The target was a DUF5666 domain-containing protein from Pseudomonadota. Its binding site lay across several beta strands and the adjoining loops, where aromatic side chains sat among charged ones.

Target sequence: MKQFKTLLTQLLVITSLMLPWATTAALETFEKAGHITSIGYDTFTMRDQKYRISPSAQLKSNDASRNKFSDFKKGDEIYFKGKILNGVFYVDIIFYEKPDLS

The binder was a nanobody of 123 residues, with this starting sequence: QVQLVESGGGLVQAGGSLRLSCAASESTSSIFGMGWFRQAPGPEREFVATIFVDFSFRYYRNSVKGRFTISRDNAKNTVYLQMNNMKPEDTAVYYCAAGNNFRLRNLGDVTYWGQGTQVTVSS

The predicted pose of the binder on its target:
């Protein structure tokens, strides 16, 4: 009887002490635009920054020649956004439009 | 299919401010940019400002940078043009525009036009 009450009290104190660690920093996000410097399987670089394409990333394109990630090439201009987790830039959406030829 | 409904035009004194609104009847996956063009008597319609529908990127004609601000209310599919420190050369019919180009800077980029609203800046 006494040992059960002590254990329950200690468990409640431990859970209360853990509450401050649940306060994490806000999720950091990014929006970028520019030309692809290099391209890999599920990554690309731009201005020496590496970006990883999330498995669920959306691609929006006004050009049928660029309607999936495997279509992209070095030098393509893209607009993209996503989130930063543990120092890694994950891309969640990529927009491509035909080059401005006017 | 998509209708653009403009409002907010009128007469303003030089140095004054005016806000234009453009509500789209619906959002579609084929609209990537929304913005404003203007036409004074004589010349062709000219680009004023554009905003990327899903992004925070904005582009302005050089002559309006620092004076005009484009913004969007995603919940209402509505784009705004806040025009400050207006000058007589800003006098024109202002047209809301939408298309499948983010940069939406050339007449050929535009898929949908509004009816236009007159803006007059008196000296």
């Amino acid at each position: 009887m006494k040992q059960f009450k002590t254990l329950l009290t200690q468990l409640l104190v431990i859970t209360s002490l853990m509450l401050p660690w649940a306060t994490t920093a806000a999720l950091e996000t990014f929006e970028k635009a520019g030309h692809i410097t290099s391209i890999g399987y599920d990554t690309f670089t731009m201005r020496d920054q590496k970006y990883r394409i999330s498995p669920s990333a959306q691609l929006k394109s006004n050009d049928a020649s660029r309607n999936k990630f495997s279509d992209f090439k070095k030098g393509d201009e893209i607009y993209f956004k996503g989130k930063i987790l543990n120092g890694v830039f994950y891309v969640d959406i990529i927009f491509y439009e035909k080059p401005d030829l006017s | 299919q998509v209708q653009l409904v403009e409002s907010g035009g009128g007469l303003v004194q030089a140095g004054g401010s005016l806000r234009l609104s453009c509500a789209a009847s619906e959002s579609t996956s084929s609209i990537f940019g929304m913005g404003w063009f203007r036409q004074a008597p004589g010349p062709e319609r000219e680009f004023v400002a554009t905003i990327f529908v899903d992004f925070s990127f904005r582009y302005y004609r050089n002559s309006v940078k620092g004076r005009f601000t484009i913004s969007r209310d995603n919940a209402k599919n509505t784009v705004y043009l806040q025009m400050n420190n207006m000058k007589p050369e800003d006098t024109a019919v202002y047209y809301c525009a939408a298309g499948n180009n983010f940069r939406l800077r050339n007449l050929g980029d535009v898929t949908y036009w509004g009816q236009g609203t007159q803006v007059t800046v008196s000296s």

Residues are numbered sequentially along each chain, not by an antibody scheme. Every structure and every effect reported here was computed, and none was measured.

At the start, the binder's CDR2 laid F52, F55 and F57 around target Y79, while D54 and S56 made backbone hydrogen bonds with target K81 and E31, respectively. F32 of CDR1 rested against target K60, S61 and N62. In CDR3, N100 hydrogen-bonded to target N62, and F102 and R103 both engaged target Y79 and E97. Each variant was made from the best design so far, called the baseline, and compared with it.

The first variant, F55->E/R103->G, was by the model's reckoning a weaker binder than the starting design. Binder F55 had lain among target E31, Y79, F80, K81, I93 and F95, and R103 had formed salt bridges with target E77 and E97. One swap put a charge on a largely nonpolar patch and the other removed a complementary charge. The variant could not be placed reliably, and either swap may have been responsible.

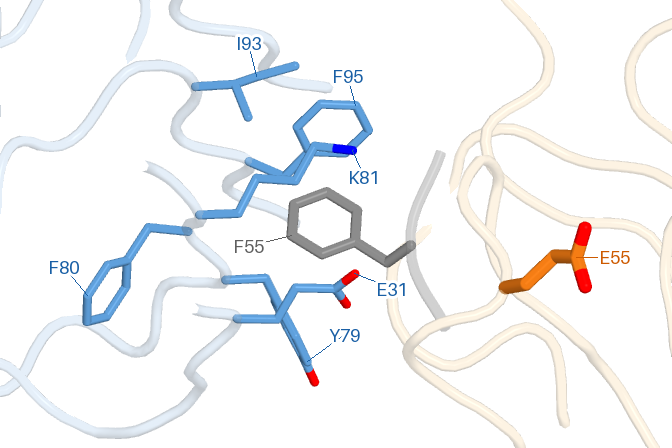
F55->E, laid onto the earlier pose near target Y79, F80 and F95, with the old side chain gray, the new one orange and target residues blue. These views use one predicted model apiece and draw its polar contacts as dashes; only those that persist from model to model count as bonds in the text.

Relative to the baseline, F32->W/S56->T raised the predicted affinity. The larger ring of binder W32 kept the contacts with target K60, S61 and N62 and also reached F95, Y96 and E97. Binder T56 preserved serine's hydrogen bonds to target E31 and added packing against it, as its extra methyl group would allow. A salt bridge from binder D54 to target K60 was lost. Broader packing probably outweighed that loss, though the credit could not be divided, and both swaps were carried forward.

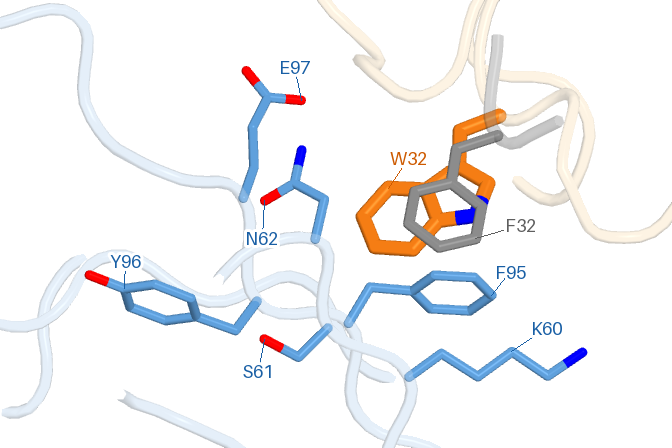
F32->W beside target K60, S61, N62, F95, Y96 and E97.

The predicted effect of F55->L/F57->K was much weaker binding. These CDR2 rings had shared target E31 and Y79, with binder F57 also covering target K32 and A33. The variant had no dependable pose. Removing both rings plausibly cost much of the loop's packing, and the new lysine may have been repelled by target K32.

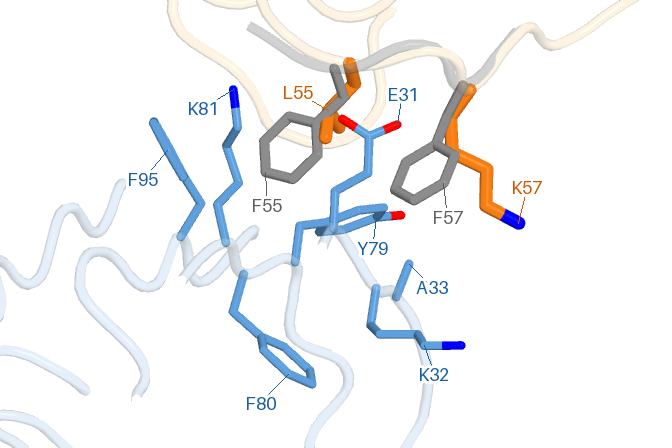
F55->L/F57->K, laid onto the earlier pose near target E31, K32, A33, Y79 and F95.

The R103->Y variant showed reduced binding in the prediction. In the baseline, this CDR3 arginine had a salt bridge to target E77 and a hydrogen bond to target Y79. Tyrosine kept a hydrogen bond to Y79 and lay against it, but a neutral ring could not replace the charge pair, which may explain the decline.

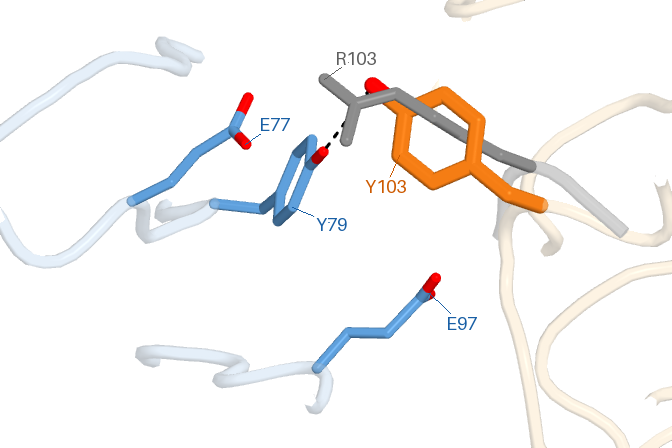
R103->Y with target E77, Y79 and E97.

With T56->M, the modelled affinity fell. Binder T56 had held target E31 through its backbone, its hydroxyl group and close packing. Methionine is longer and has no hydroxyl to offer a carboxylate, a reasonable explanation, although the variant's position was too uncertain to confirm it.

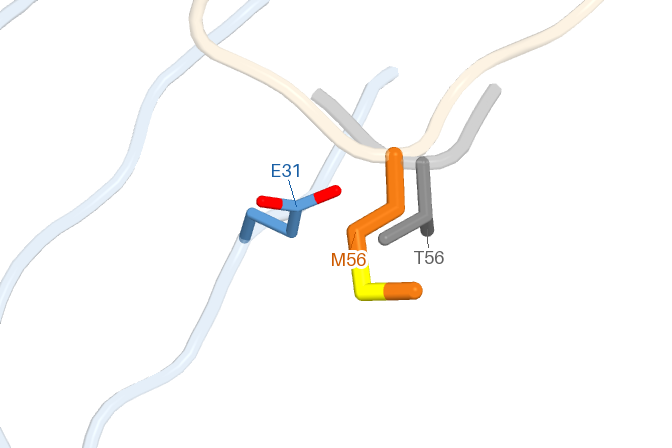
T56->M next to target E31.

By the model's reckoning, the N101->Y variant was a stronger binder than the baseline. The CDR3 asparagine had hydrogen-bonded to target N62 and touched target E97. Tyrosine gave up that bond and lay along target E97 and K98. Both have aliphatic stretches beneath their charged tips, and a ring resting there may have been worth more than the polar contact. The swap was kept.

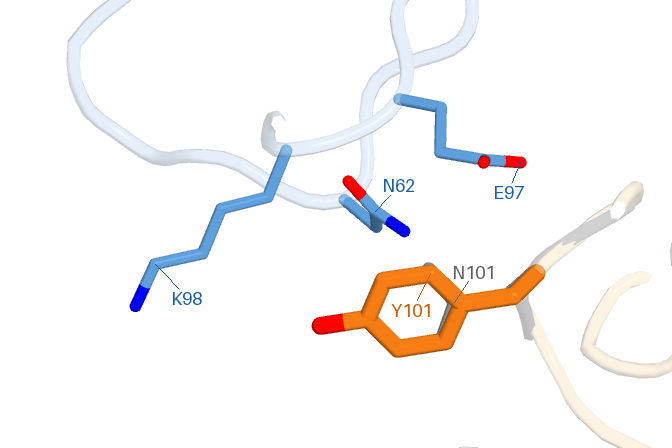
N101->Y among target N62, E97 and K98.

Against this updated baseline, F102->V raised the computed affinity. Binder F102 had contacted target Y79 and F95, whereas valine contacted target Y79 and E97, retaining the backbone hydrogen bond to E97. Elsewhere, binder F52 now reached target F95 and binder R105 met target D100. The smaller side chain may have let its neighbors settle closer, and V102 joined the baseline.

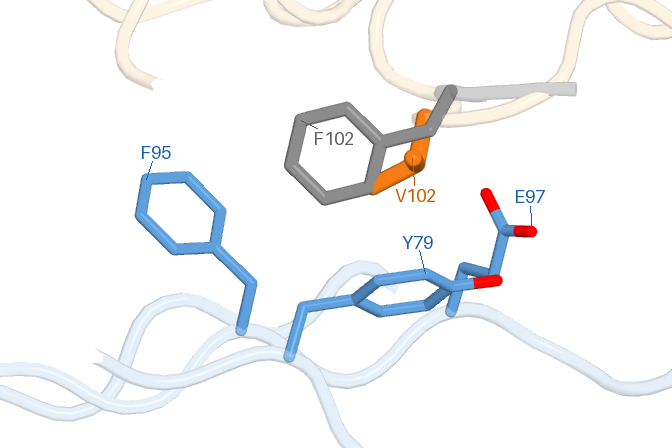
F102->V with target Y79, F95 and E97.

The expected effect of F55->L on its own was that binding became much weaker. Leucine still touched target E31 and K81 but lost Y79, F80 and F95, the aromatic part of the patch. Binder D54 gained contact with target F95, while binder F52 parted from target Y79 and binder R105 from target D100. Hydrophobic character alone appeared insufficient at position 55.

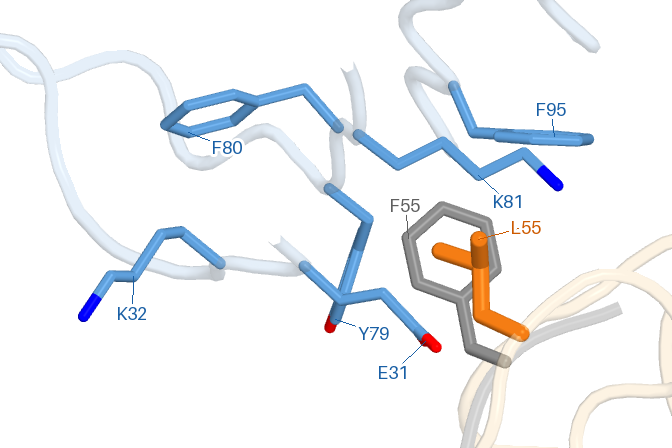
F55->L facing target E31, Y79, F80, K81 and F95.

The F55->V/Y101->S variant showed greatly reduced predicted binding. It shortened the CDR2 side chain on the aromatic patch and removed the CDR3 ring that had rested on target E97. No reliable arrangement of the complex emerged. Lost packing at both places was a plausible cause, but their shares could not be separated.

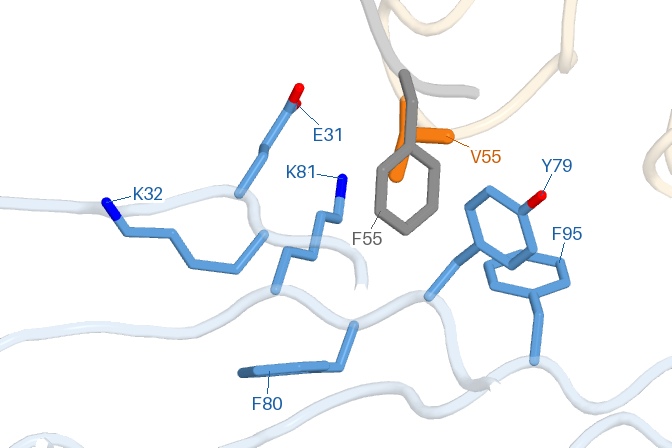
F55->V with target E31, Y79, F80, K81 and F95.

With N106->R, the modelled affinity stayed about where it was. This CDR3 position exchanged a hydrogen bond to target D100 for a salt bridge and packing with the same residue, while neighboring binder R105 lost its contact there. The gain and loss may have cancelled, and exposed salt bridges often contribute little because water competes for both charges. The baseline was left as it stood.

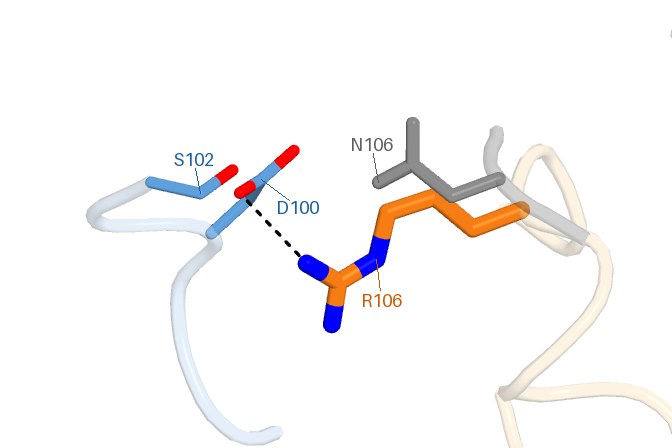
N106->R near target D100 and S102.

The D54->T/R105->Y variant was, by the model's reckoning, a far weaker binder than the baseline. Binder D54 had made a backbone hydrogen bond to target K81, and R105 a salt bridge to target E97. In the variant the whole pose shifted, T54 only grazed target E77, and Y105 found no lasting partner. Binder F55, F57 and V102 also lost contact with target Y79, E31 and E97, respectively. One or both of the original residues may therefore have helped align the loops.

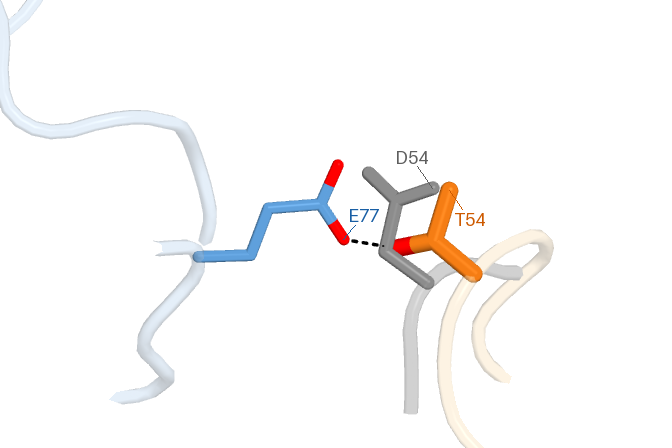
D54->T near target E77, with the old binder laid onto the new pose.

Compared with the baseline, W32->Q sharply lowered the predicted affinity. The CDR1 tryptophan had spanned two segments of the target, K60 to N62 on one side and F95 and E97 on the other. Glutamine is flexible and polar and presumably could not replace that broad, flat surface. The variant had no well-defined placement.

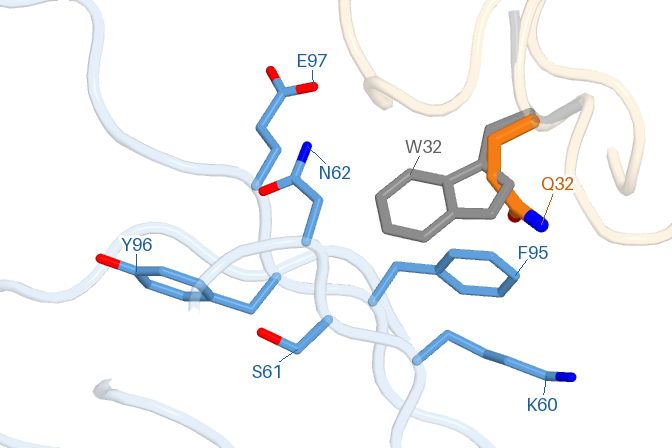
W32->Q, laid onto the earlier pose near target K60, S61, N62, F95 and E97.

The expected effect of F52->W/F57->H was a large loss of binding strength. In CDR2, F52 had touched target Y79 and F95, and F57 had covered target E31, K32, A33 and Y79. Tryptophan may have crowded the first position, or the smaller, more polar histidine may have served the second poorly. Without a trustworthy pose, the two explanations could not be told apart.

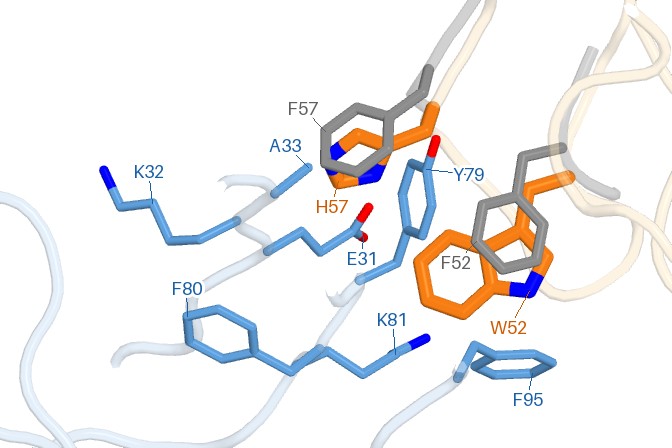
F52->W/F57->H with target E31, K32, A33, Y79 and F95.

The F55->I variant showed much poorer binding in the model. Isoleucine touched the same target residues as phenylalanine, namely E31, Y79, F80, K81 and F95, so its own contacts did not explain the result. Nearby, binder F52 lost its packing with target Y79, and binder T56 and F57 lost theirs with target E31, although binder D54 and R103 gained contacts. A branched side chain in place of a flat ring may have disturbed the seating of CDR2.

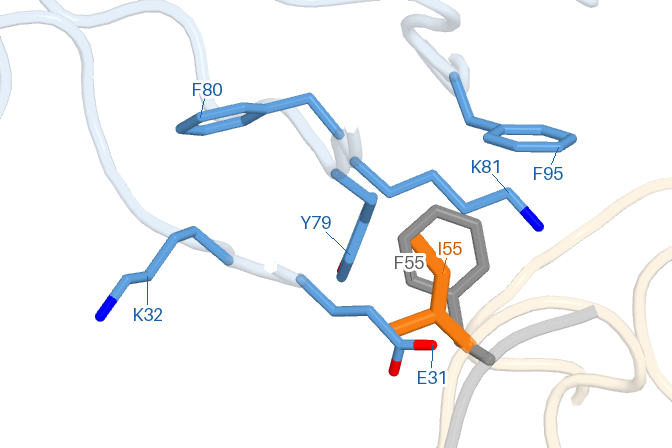
F55->I among target E31, Y79, F80, K81 and F95.

With W32->L/D54->N, the computed affinity fell steeply, and the binder could not be positioned with any certainty. Leucine offered less surface than the tryptophan that had stretched from target K60 to F95. Asparagine could in principle keep the backbone bond to target K81, but it removed a negative charge near that lysine. The earlier glutamine variant cast suspicion on position 32 without clearing position 54.

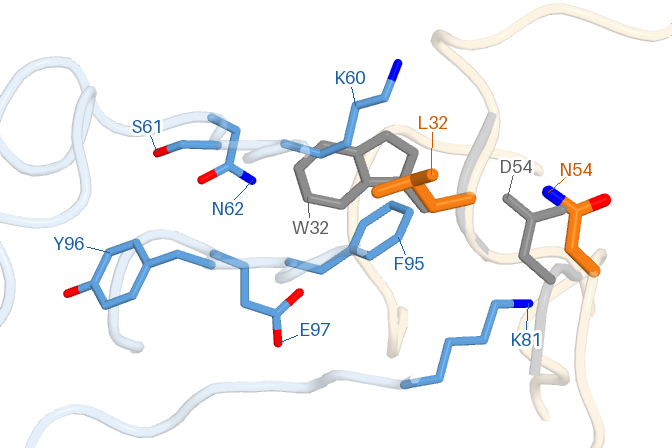
W32->L/D54->N, laid onto the earlier pose near target K60, N62, K81 and F95.

Relative to the baseline, F55->I/N106->D greatly lowered the expected affinity and left the pose unresolved. The isoleucine swap had already caused a large decline by itself. Aspartate, replacing an asparagine that had hydrogen-bonded to target D100, might have added repulsion between like charges, but its separate effect was unknown.

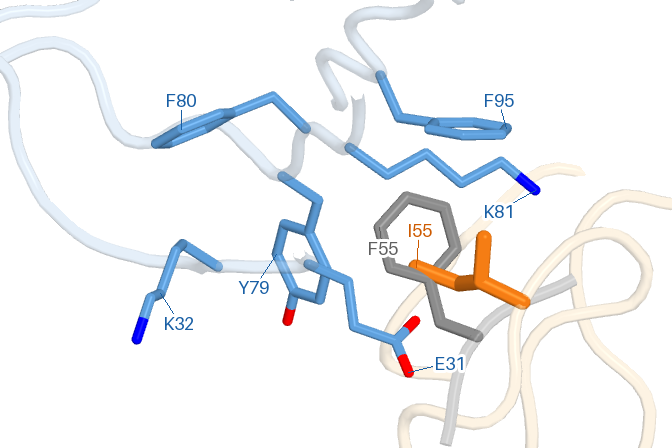
F55->I beside target E31, K32, Y79, F80, K81 and F95.

The predicted effect of F52->P/N106->R was stronger binding. Binder R106 again formed a salt bridge with target D100, and R105 again lost its contact there. Proline at position 52 gave up the ring's contacts with target Y79 and F95 and made no consistent ones of its own. However, binder D54 and V102 now reached target F95, and binder R103 gained a backbone hydrogen bond to target E97. Since N106->R alone had made little difference, the gain appeared to require the proline, by itself or together with the arginine. It may have freed space or stiffened CDR2, and both swaps were kept.

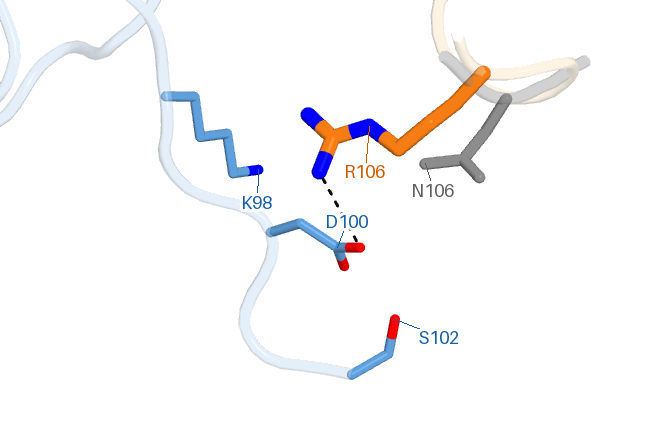
N106->R with target K98, D100 and S102.

That variant was the best design overall, carrying F32->W/F52->P/S56->T/N101->Y/F102->V/N106->R. It was predicted to bind far better than the starting nanobody, and its interface was modelled with confidence.

Final sequence: QVQLVESGGGLVQAGGSLRLSCAASESTSSIWGMGWFRQAPGPEREFVATIPVDFTFRYYRNSVKGRFTISRDNAKNTVYLQMNNMKPEDTAVYYCAAGNYVRLRRLGDVTYWGQGTQVTVSS

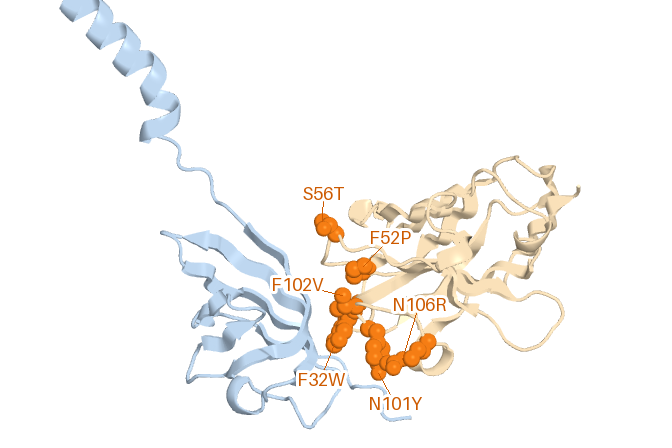
The whole final complex, with the target pale blue, the binder pale orange and the side chains that differ from the start as orange spheres.

Taken together, the predictions favored a binder that covered target Y79, F95 and their surroundings with well-placed rings and fastened its loops with backbone hydrogen bonds to target E31, N62, K81 and E97. The clearest preferences were for phenylalanine at binder position 55, where even leucine and isoleucine fared badly, and for tryptophan at 32. A small hydroxyl side chain suited position 56, opposite target E31. Binder F57 and D54 also held contacts in the final interface, though they had been replaced only alongside other swaps.

In CDR3, the predictions favored tyrosine at 101, a compact valine at 102 and arginine over tyrosine at 103, while arginine at 106 paired with target D100 without a clear benefit alone. Rings were not wanted everywhere, since the best design had shed them at both 52 and 102. The changes to avoid were loss of the ring at 32 or 55, a long nonpolar side chain at 56 and, less certainly, removal of the binder's positive charges facing target E77 and E97.